# Editing an antibody Fv against a bacterial plasmid stabilisation system protein

Target sequence: MYQIRILDEATNELSRLDKTVAKQIAKRITWLAENFDNIRPEPLSANLAGFYKLRVGDYRVVYEVFDTERCLIIHKIGHRREVYR

Starting Fv sequence: VH: QVQLVQSGAEVKKPGSSVKVSCKASGYTFSDYVLSWVRQAPGQGLEWMGRIIPIIGTANYAQKFQGRVTITADKSTSTAYMELSSLRSEDTAVYYCARVLGPRGSLFALGYWGQGTTVTVSS VL: QSVLTQPPSASGTPGQRVTISCSGSSSNSVIFPLNWYQQLPGTAPKLLIYDYSNRPRGVPDRFSGSKSGTSASLAISGLQSEDEADYYCAALDVNLLSLVFGGGIKLTVL

The site on this plasmid stabilisation system protein spans strands and loops. On the strands, hydrophobic Phe51, Val62, Phe66 and Ile73 sit among charged Arg5, Glu64 and Lys76. Loop residues include Leu44, Ser45, Asn47, Thr68, Glu69 and the C-terminal Arg85.

Binder residues carry H: for the heavy chain or L: for the light chain, and target residues have no prefix. Numbering runs sequentially along each chain. All structures and outcomes here are computed predictions that no experiment has tested. Each candidate is made from and compared with the reference, the best design so far, which begins as the starting Fv.

## 1. H:R103M

H:Arg103 in CDR-H3 hydrogen-bonds to Tyr52. What happens when it becomes methionine?

The prediction is essentially unchanged, and the reference stays. H:Met103 makes no lasting contact, while neighbouring H:Pro102 now rests against Asn47. The bond to Tyr52 appears dispensable, or the new contact offsets its loss.

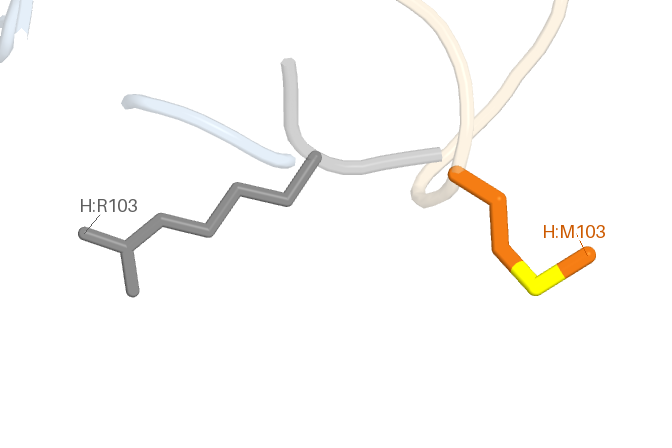
H:R103M is shown with the old binder laid onto the new pose, the old side chain gray and the new one orange; target residues, blue in close-ups, are too distant to appear here. Only one of the repeated predictions is pictured each time, with dashes for its possible hydrogen bonds; the text follows the consensus of the predictions, so the two can differ.

## 2. H:T57P and L:L92F

H:Thr57 in CDR-H2 lies against Lys76, and L:Leu92 in CDR-L3 against Phe66. How do proline and phenylalanine fare in their places?

They bring a large predicted loss and are dropped. The Fv cannot be placed reliably on the target, so no contacts explain the result. Proline may distort the backbone, or the new ring may crowd Phe66.

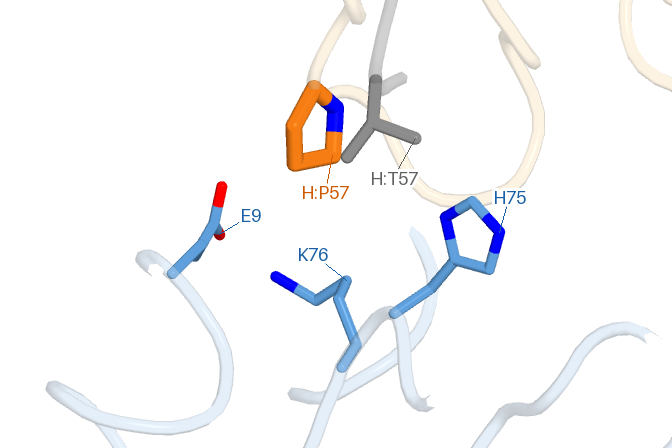
H:T57P is shown with Glu9, His75 and Lys76.

## 3. H:V33Y and H:R103Y

H:Val33 in CDR-H1 touches Phe51, and H:Arg103 bonds to Tyr52. What if both become tyrosine?

The predicted loss is large, and neither edit is kept. There is no dependable pose to inspect. Since position H:103 tolerates methionine, suspicion leans toward a tyrosine too bulky for the space beside Phe51, but neither tyrosine is tested alone.

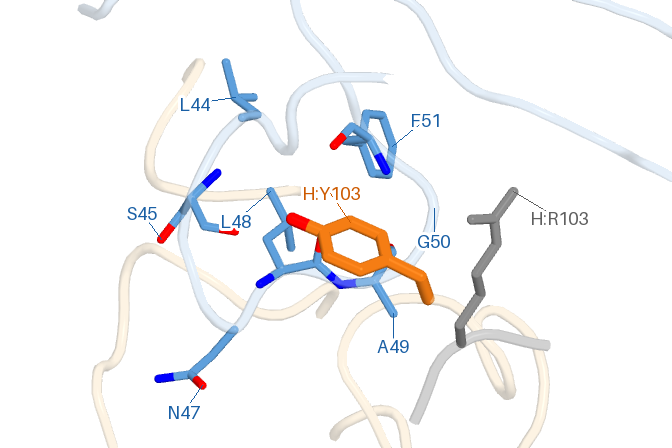
H:R103Y, with the variant laid onto the reference pose, appears with Leu44, Ser45 and Asn47 through Phe51.

## 4. H:D31T and H:R103F

H:Asp31 in CDR-H1 hydrogen-bonds to Ser45 and Asn47 and also packs against the latter. What follows from threonine here, together with phenylalanine in place of the arginine that reaches Tyr52?

A predicted loss follows, so the reference stands. H:Thr31 touches Ser45 but makes neither hydrogen bond, and H:Phe103 finds no stable partner. L:Val30 picks up Glu69, while L:Val94 loses its backbone bond to Arg5. Threonine is probably a poor substitute for a carboxylate that accepts bonds from the loop, though the phenylalanine may share the blame.

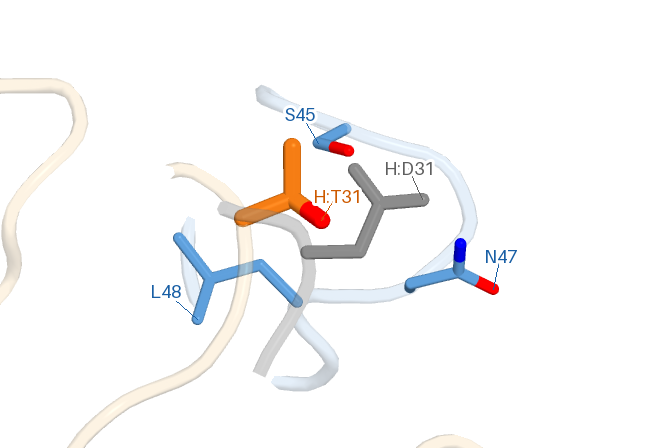
H:D31T is drawn beside Ser45, Asn47 and Leu48.

## 5. H:R50I and H:I52L

In CDR-H2, H:Arg50 forms a salt bridge with Glu64, and H:Ile52 leans on Phe51. How does a candidate with isoleucine and leucine at these positions compare?

It is set aside after a large predicted loss, with no trustworthy placement on the target. Isoleucine cannot form a salt bridge and may leave Glu64 without a countercharge. Leucine's different branching could also disturb the fit against Phe51.

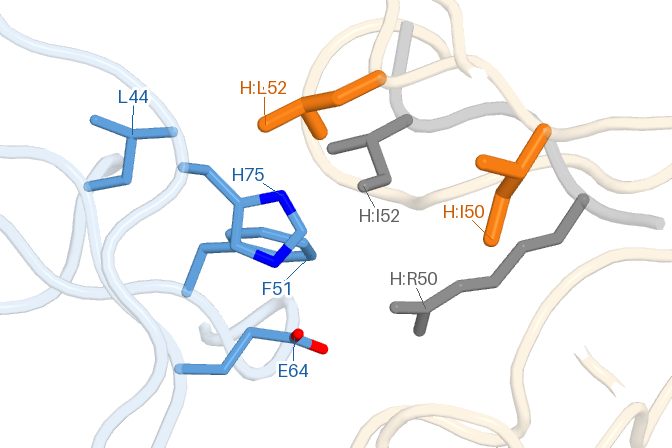
H:I52L and H:R50I are shown with Leu44, Phe51, Glu64 and His75.

## 6. H:I55V and L:L97F

H:Ile55 in CDR-H2 contacts Val62 and Lys76, while L:Leu97 in CDR-L3 sits among Leu7, Phe66 and Ile73. What comes of shrinking the first to valine and enlarging the second to phenylalanine?

The result is a predicted loss, and both are discarded. H:Val55 keeps only Lys76, and L:Phe97 only Ile73. L:Phe32 gains Glu69, but the backbone bonds from L:Val94 and L:Asn95 to Arg5 disappear. Valine seems too short to reach Val62, and the pair of edits may shift how the light chain sits.

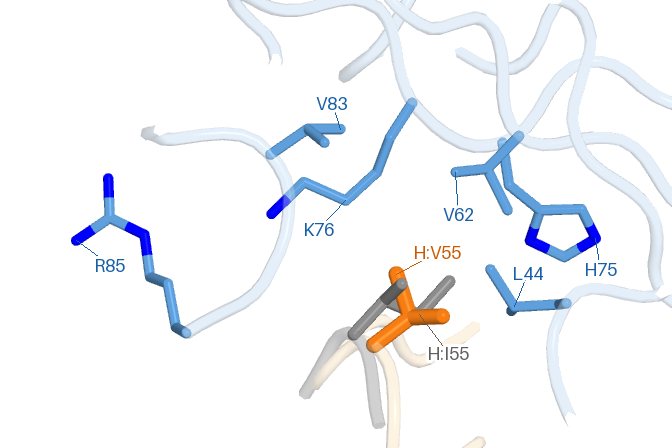
H:I55V appears with Leu44, Val62, His75, Lys76, Val83 and Arg85.

## 7. H:R50E and H:L106I

H:Arg50 pairs with Glu64, and H:Leu106 in CDR-H3 lies against Gly50, Phe51 and that same glutamate. What do glutamate at H:50 and isoleucine at H:106 do?

Together they cause a large predicted loss, leaving the reference in place. The pose is too uncertain to read. A negative charge facing Glu64 would plausibly turn attraction into repulsion, although the effect of the isoleucine cannot be separated out.

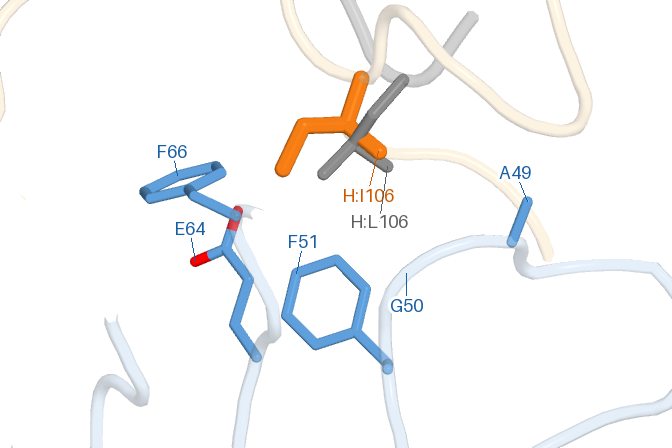
H:L106I is shown among Ala49, Gly50, Phe51, Glu64 and Phe66.

## 8. H:D31M

H:Asp31 holds Ser45 and Asn47 through hydrogen bonds. What is the effect of methionine as the only edit?

The effect is a predicted loss, and aspartate stays. H:Met31 merely grazes Ser45, Asn47 and Leu48. This isolates the position and agrees with the threonine candidate: the polar loop seems to favor a short, strong hydrogen-bond acceptor.

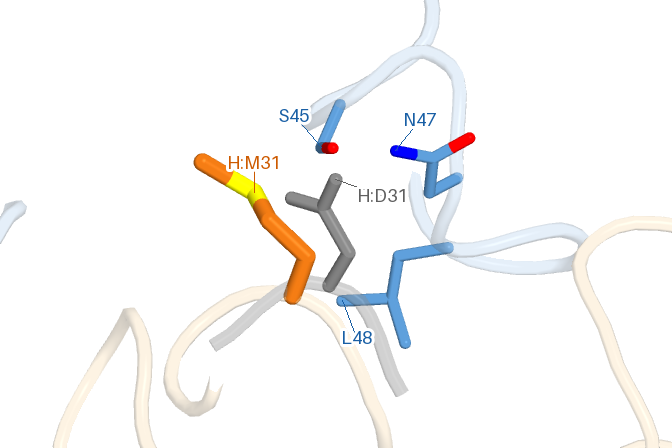
H:D31M is drawn with Ser45, Asn47 and Leu48.

## 9. H:T57V and L:V94F

H:Thr57 rests on Lys76. L:Val94 in CDR-L3 touches Phe66 and Glu69, and its backbone bonds to Arg5. How do valine at H:57 and phenylalanine at L:94 fare?

They give a predicted gain, and this candidate becomes the reference. H:Val57 still meets Lys76. L:Phe94 keeps the old contacts and extends to Cys71 and Ile73, while L:Leu97 trades Ile73 for Arg5. Fuller coverage of the hydrophobic patch by the ring is a likely reason, but valine, a nonpolar match for threonine's shape, may also contribute.

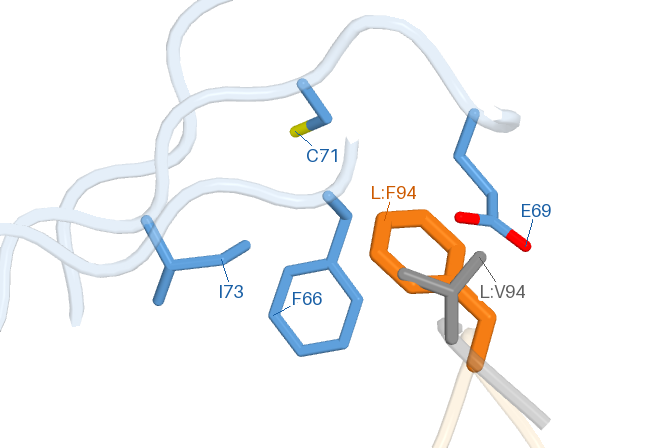
L:V94F is shown with Phe66, Glu69, Cys71 and Ile73.

## 10. H:I54M and L:L97F

In the new reference, H:Ile54 in CDR-H2 contacts Leu44 and Tyr84, and L:Leu97 contacts Arg5, Leu7 and Phe66. What happens with methionine and phenylalanine, respectively?

The prediction stays about level, and the edits are not adopted. H:Met54 exchanges Tyr84 for Leu48. L:Phe97 gives up Arg5 and adds Ile73 and His75, and H:Gly56 forms a backbone-to-backbone bond with Arg85. These changes may cancel out, so extra contacts alone do not signal a better design.

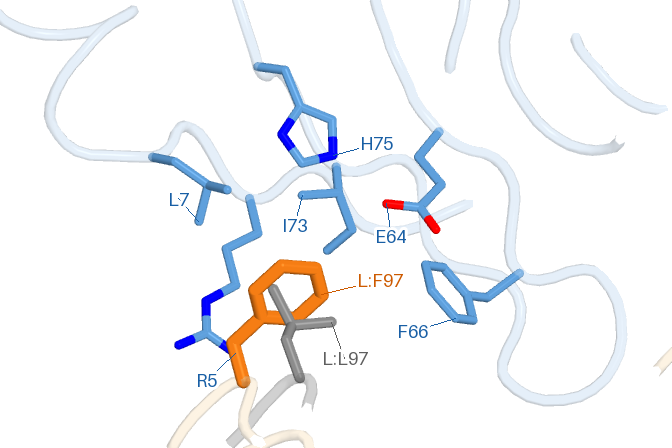
L:L97F appears with Arg5, Leu7, Glu64, Phe66, Ile73 and His75.

## 11. L:F32K

L:Phe32 in CDR-L1 lies against Thr68. What if lysine replaces the ring?

A predicted gain makes this the next reference. L:Lys32 only brushes Thr68 and Glu69, so direct contacts do not explain it. A positive charge may suit the neighbourhood of acidic Glu69 even without a salt bridge, and lysine tolerates exposure to water better than phenylalanine.

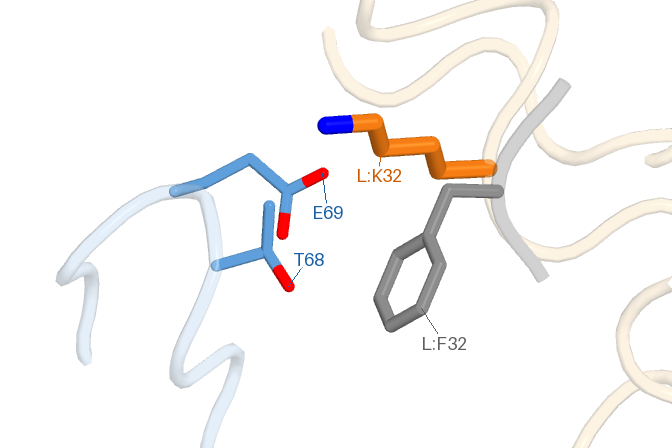
L:F32K is drawn beside Thr68 and Glu69.

## 12. H:L106R

H:Leu106 now packs against Phe51 and Glu64. How does arginine compare?

Arginine yields a predicted gain and is carried forward. H:Arg106 forms a salt bridge with Glu64, hydrogen-bonds to the backbones of Gly50 and Val65, and lies against Gly50 and Glu64. It no longer packs against Phe51. Its charged tip probably satisfies polar groups that leucine could only cover.

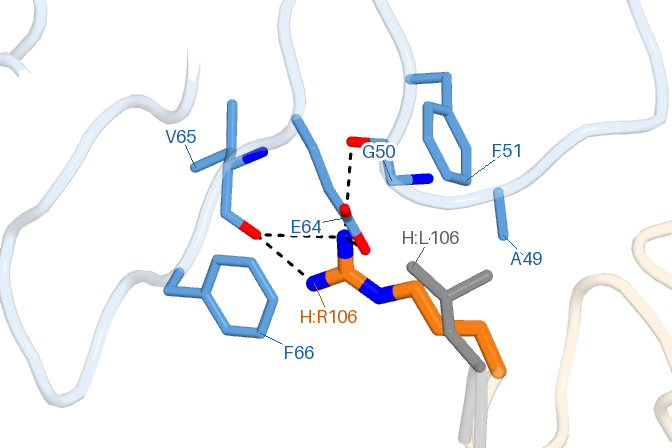
H:L106R is shown with Ala49, Gly50, Phe51, Glu64, Val65 and Phe66.

## 13. H:R50L and L:N95D

H:Arg50 shares Glu64 with H:Arg106, and L:Asn95 in CDR-L3 bonds to Arg5 through its backbone. What results from leucine at H:50 and aspartate at L:95?

The pair produces a predicted loss and is dropped. H:Leu50 has no persistent contact, whereas L:Asp95 retains the backbone bond. H:Ile55 loses a backbone bond to Lys76, and H:Phe107 leaves Phe66. Every candidate lacking H:Arg50 fares worse, which suggests its salt bridge matters even with another arginine nearby, though each also carries a second edit.

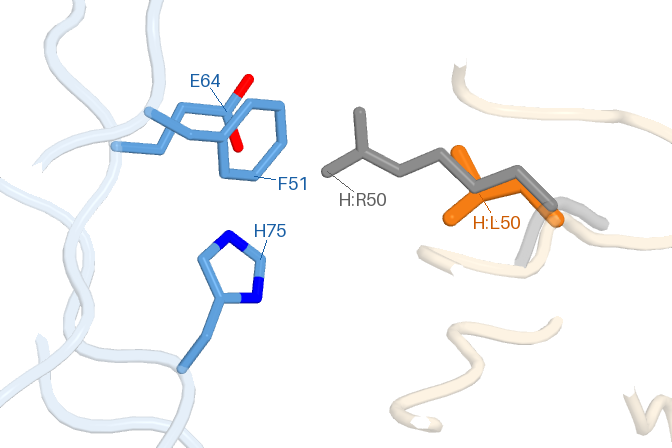
H:R50L appears with Phe51, Glu64 and His75.

## 14. L:N95S

L:Asn95 meets the target through its backbone bond to Arg5. What does serine do here?

It makes no clear predicted difference, so asparagine remains. L:Ser95 keeps the bond, though L:Leu97 loses touch with Arg5. The bond survives with both serine and aspartate, presumably because it needs no particular side chain.

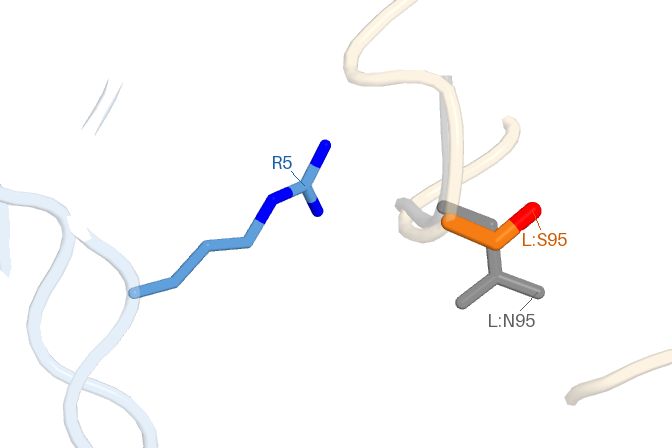
L:N95S is drawn with Arg5.

## 15. H:S30N and H:P102A

H:Ser30 in CDR-H1 has no regular contact with the target, and H:Pro102 in CDR-H3 rests on Asn47. How do asparagine and alanine fare in their places?

The outcome is a predicted gain, and both are kept. H:Asn30 hydrogen-bonds to the backbone of Arg85, and H:Ile54 gains a backbone-to-backbone bond with the same residue. H:Ala102 just skims Ala49. The H:Ile55 backbone bond to Lys76 goes, as does packing of H:Arg106 on Glu64 and of L:Leu97 on Arg5. Securing the target's C-terminus may outweigh these losses, or removing proline may let CDR-H3 settle differently.

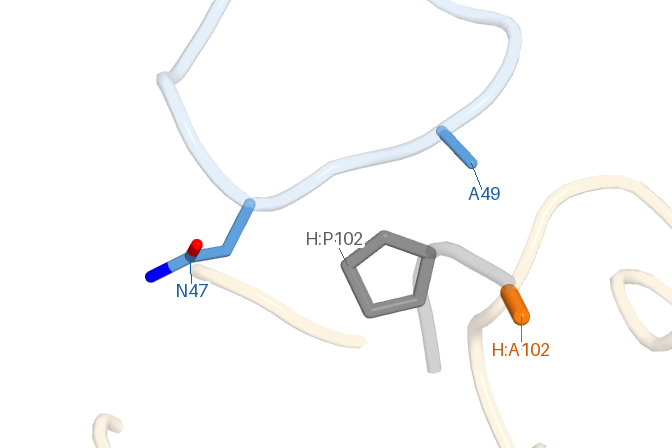
H:P102A is shown with Asn47 and Ala49.

## The final design and what the target favors

Candidate 15 is the overall best, with a large predicted gain over the start and a confidently modelled interface. It carries H:S30N, H:T57V, H:P102A, H:L106R, L:F32K and L:V94F.

Final Fv sequence: VH: QVQLVQSGAEVKKPGSSVKVSCKASGYTFNDYVLSWVRQAPGQGLEWMGRIIPIIGVANYAQKFQGRVTITADKSTSTAYMELSSLRSEDTAVYYCARVLGARGSRFALGYWGQGTTVTVSS VL: QSVLTQPPSASGTPGQRVTISCSGSSSNSVIKPLNWYQQLPGTAPKLLIYDYSNRPRGVPDRFSGSKSGTSASLAISGLQSEDEADYYCAALDFNLLSLVFGGGIKLTVL

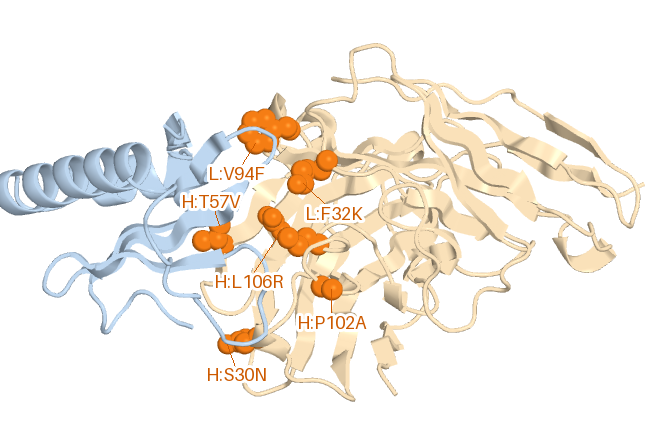
The whole final complex is shown with the target pale blue, the binder pale orange and the side chains that differ from the start as orange spheres.

The predictions favor arginines at H:50 and H:106 to pair with Glu64, aspartate at H:31 for Ser45 and Asn47, and lysine over phenylalanine at L:32 near Glu69. Asparagine at H:30, which reaches Arg85, is favored in company with alanine at H:102.

Around these polar anchors, they favor hydrophobic side chains of fitting size. H:Val33 and H:Ile52 cover Phe51, while H:Ile54, H:Ile55 and H:Val57 lie along Leu44, Val62 and Lys76. H:Phe107, L:Leu92, L:Phe94 and L:Leu97 surround Phe66, with the ring at L:94 extending to Cys71 and Ile73. The CDR-L3 backbone holds Arg5, and H:103 and L:95 allow some variation.

The predictions argue against replacing H:Asp31 with methionine and, from paired edits, against removing or reversing the charge at H:50. Proline at H:57, aromatic rings at H:33 or L:92, and a shorter side chain at H:55 also warrant caution, though each appears only alongside another edit.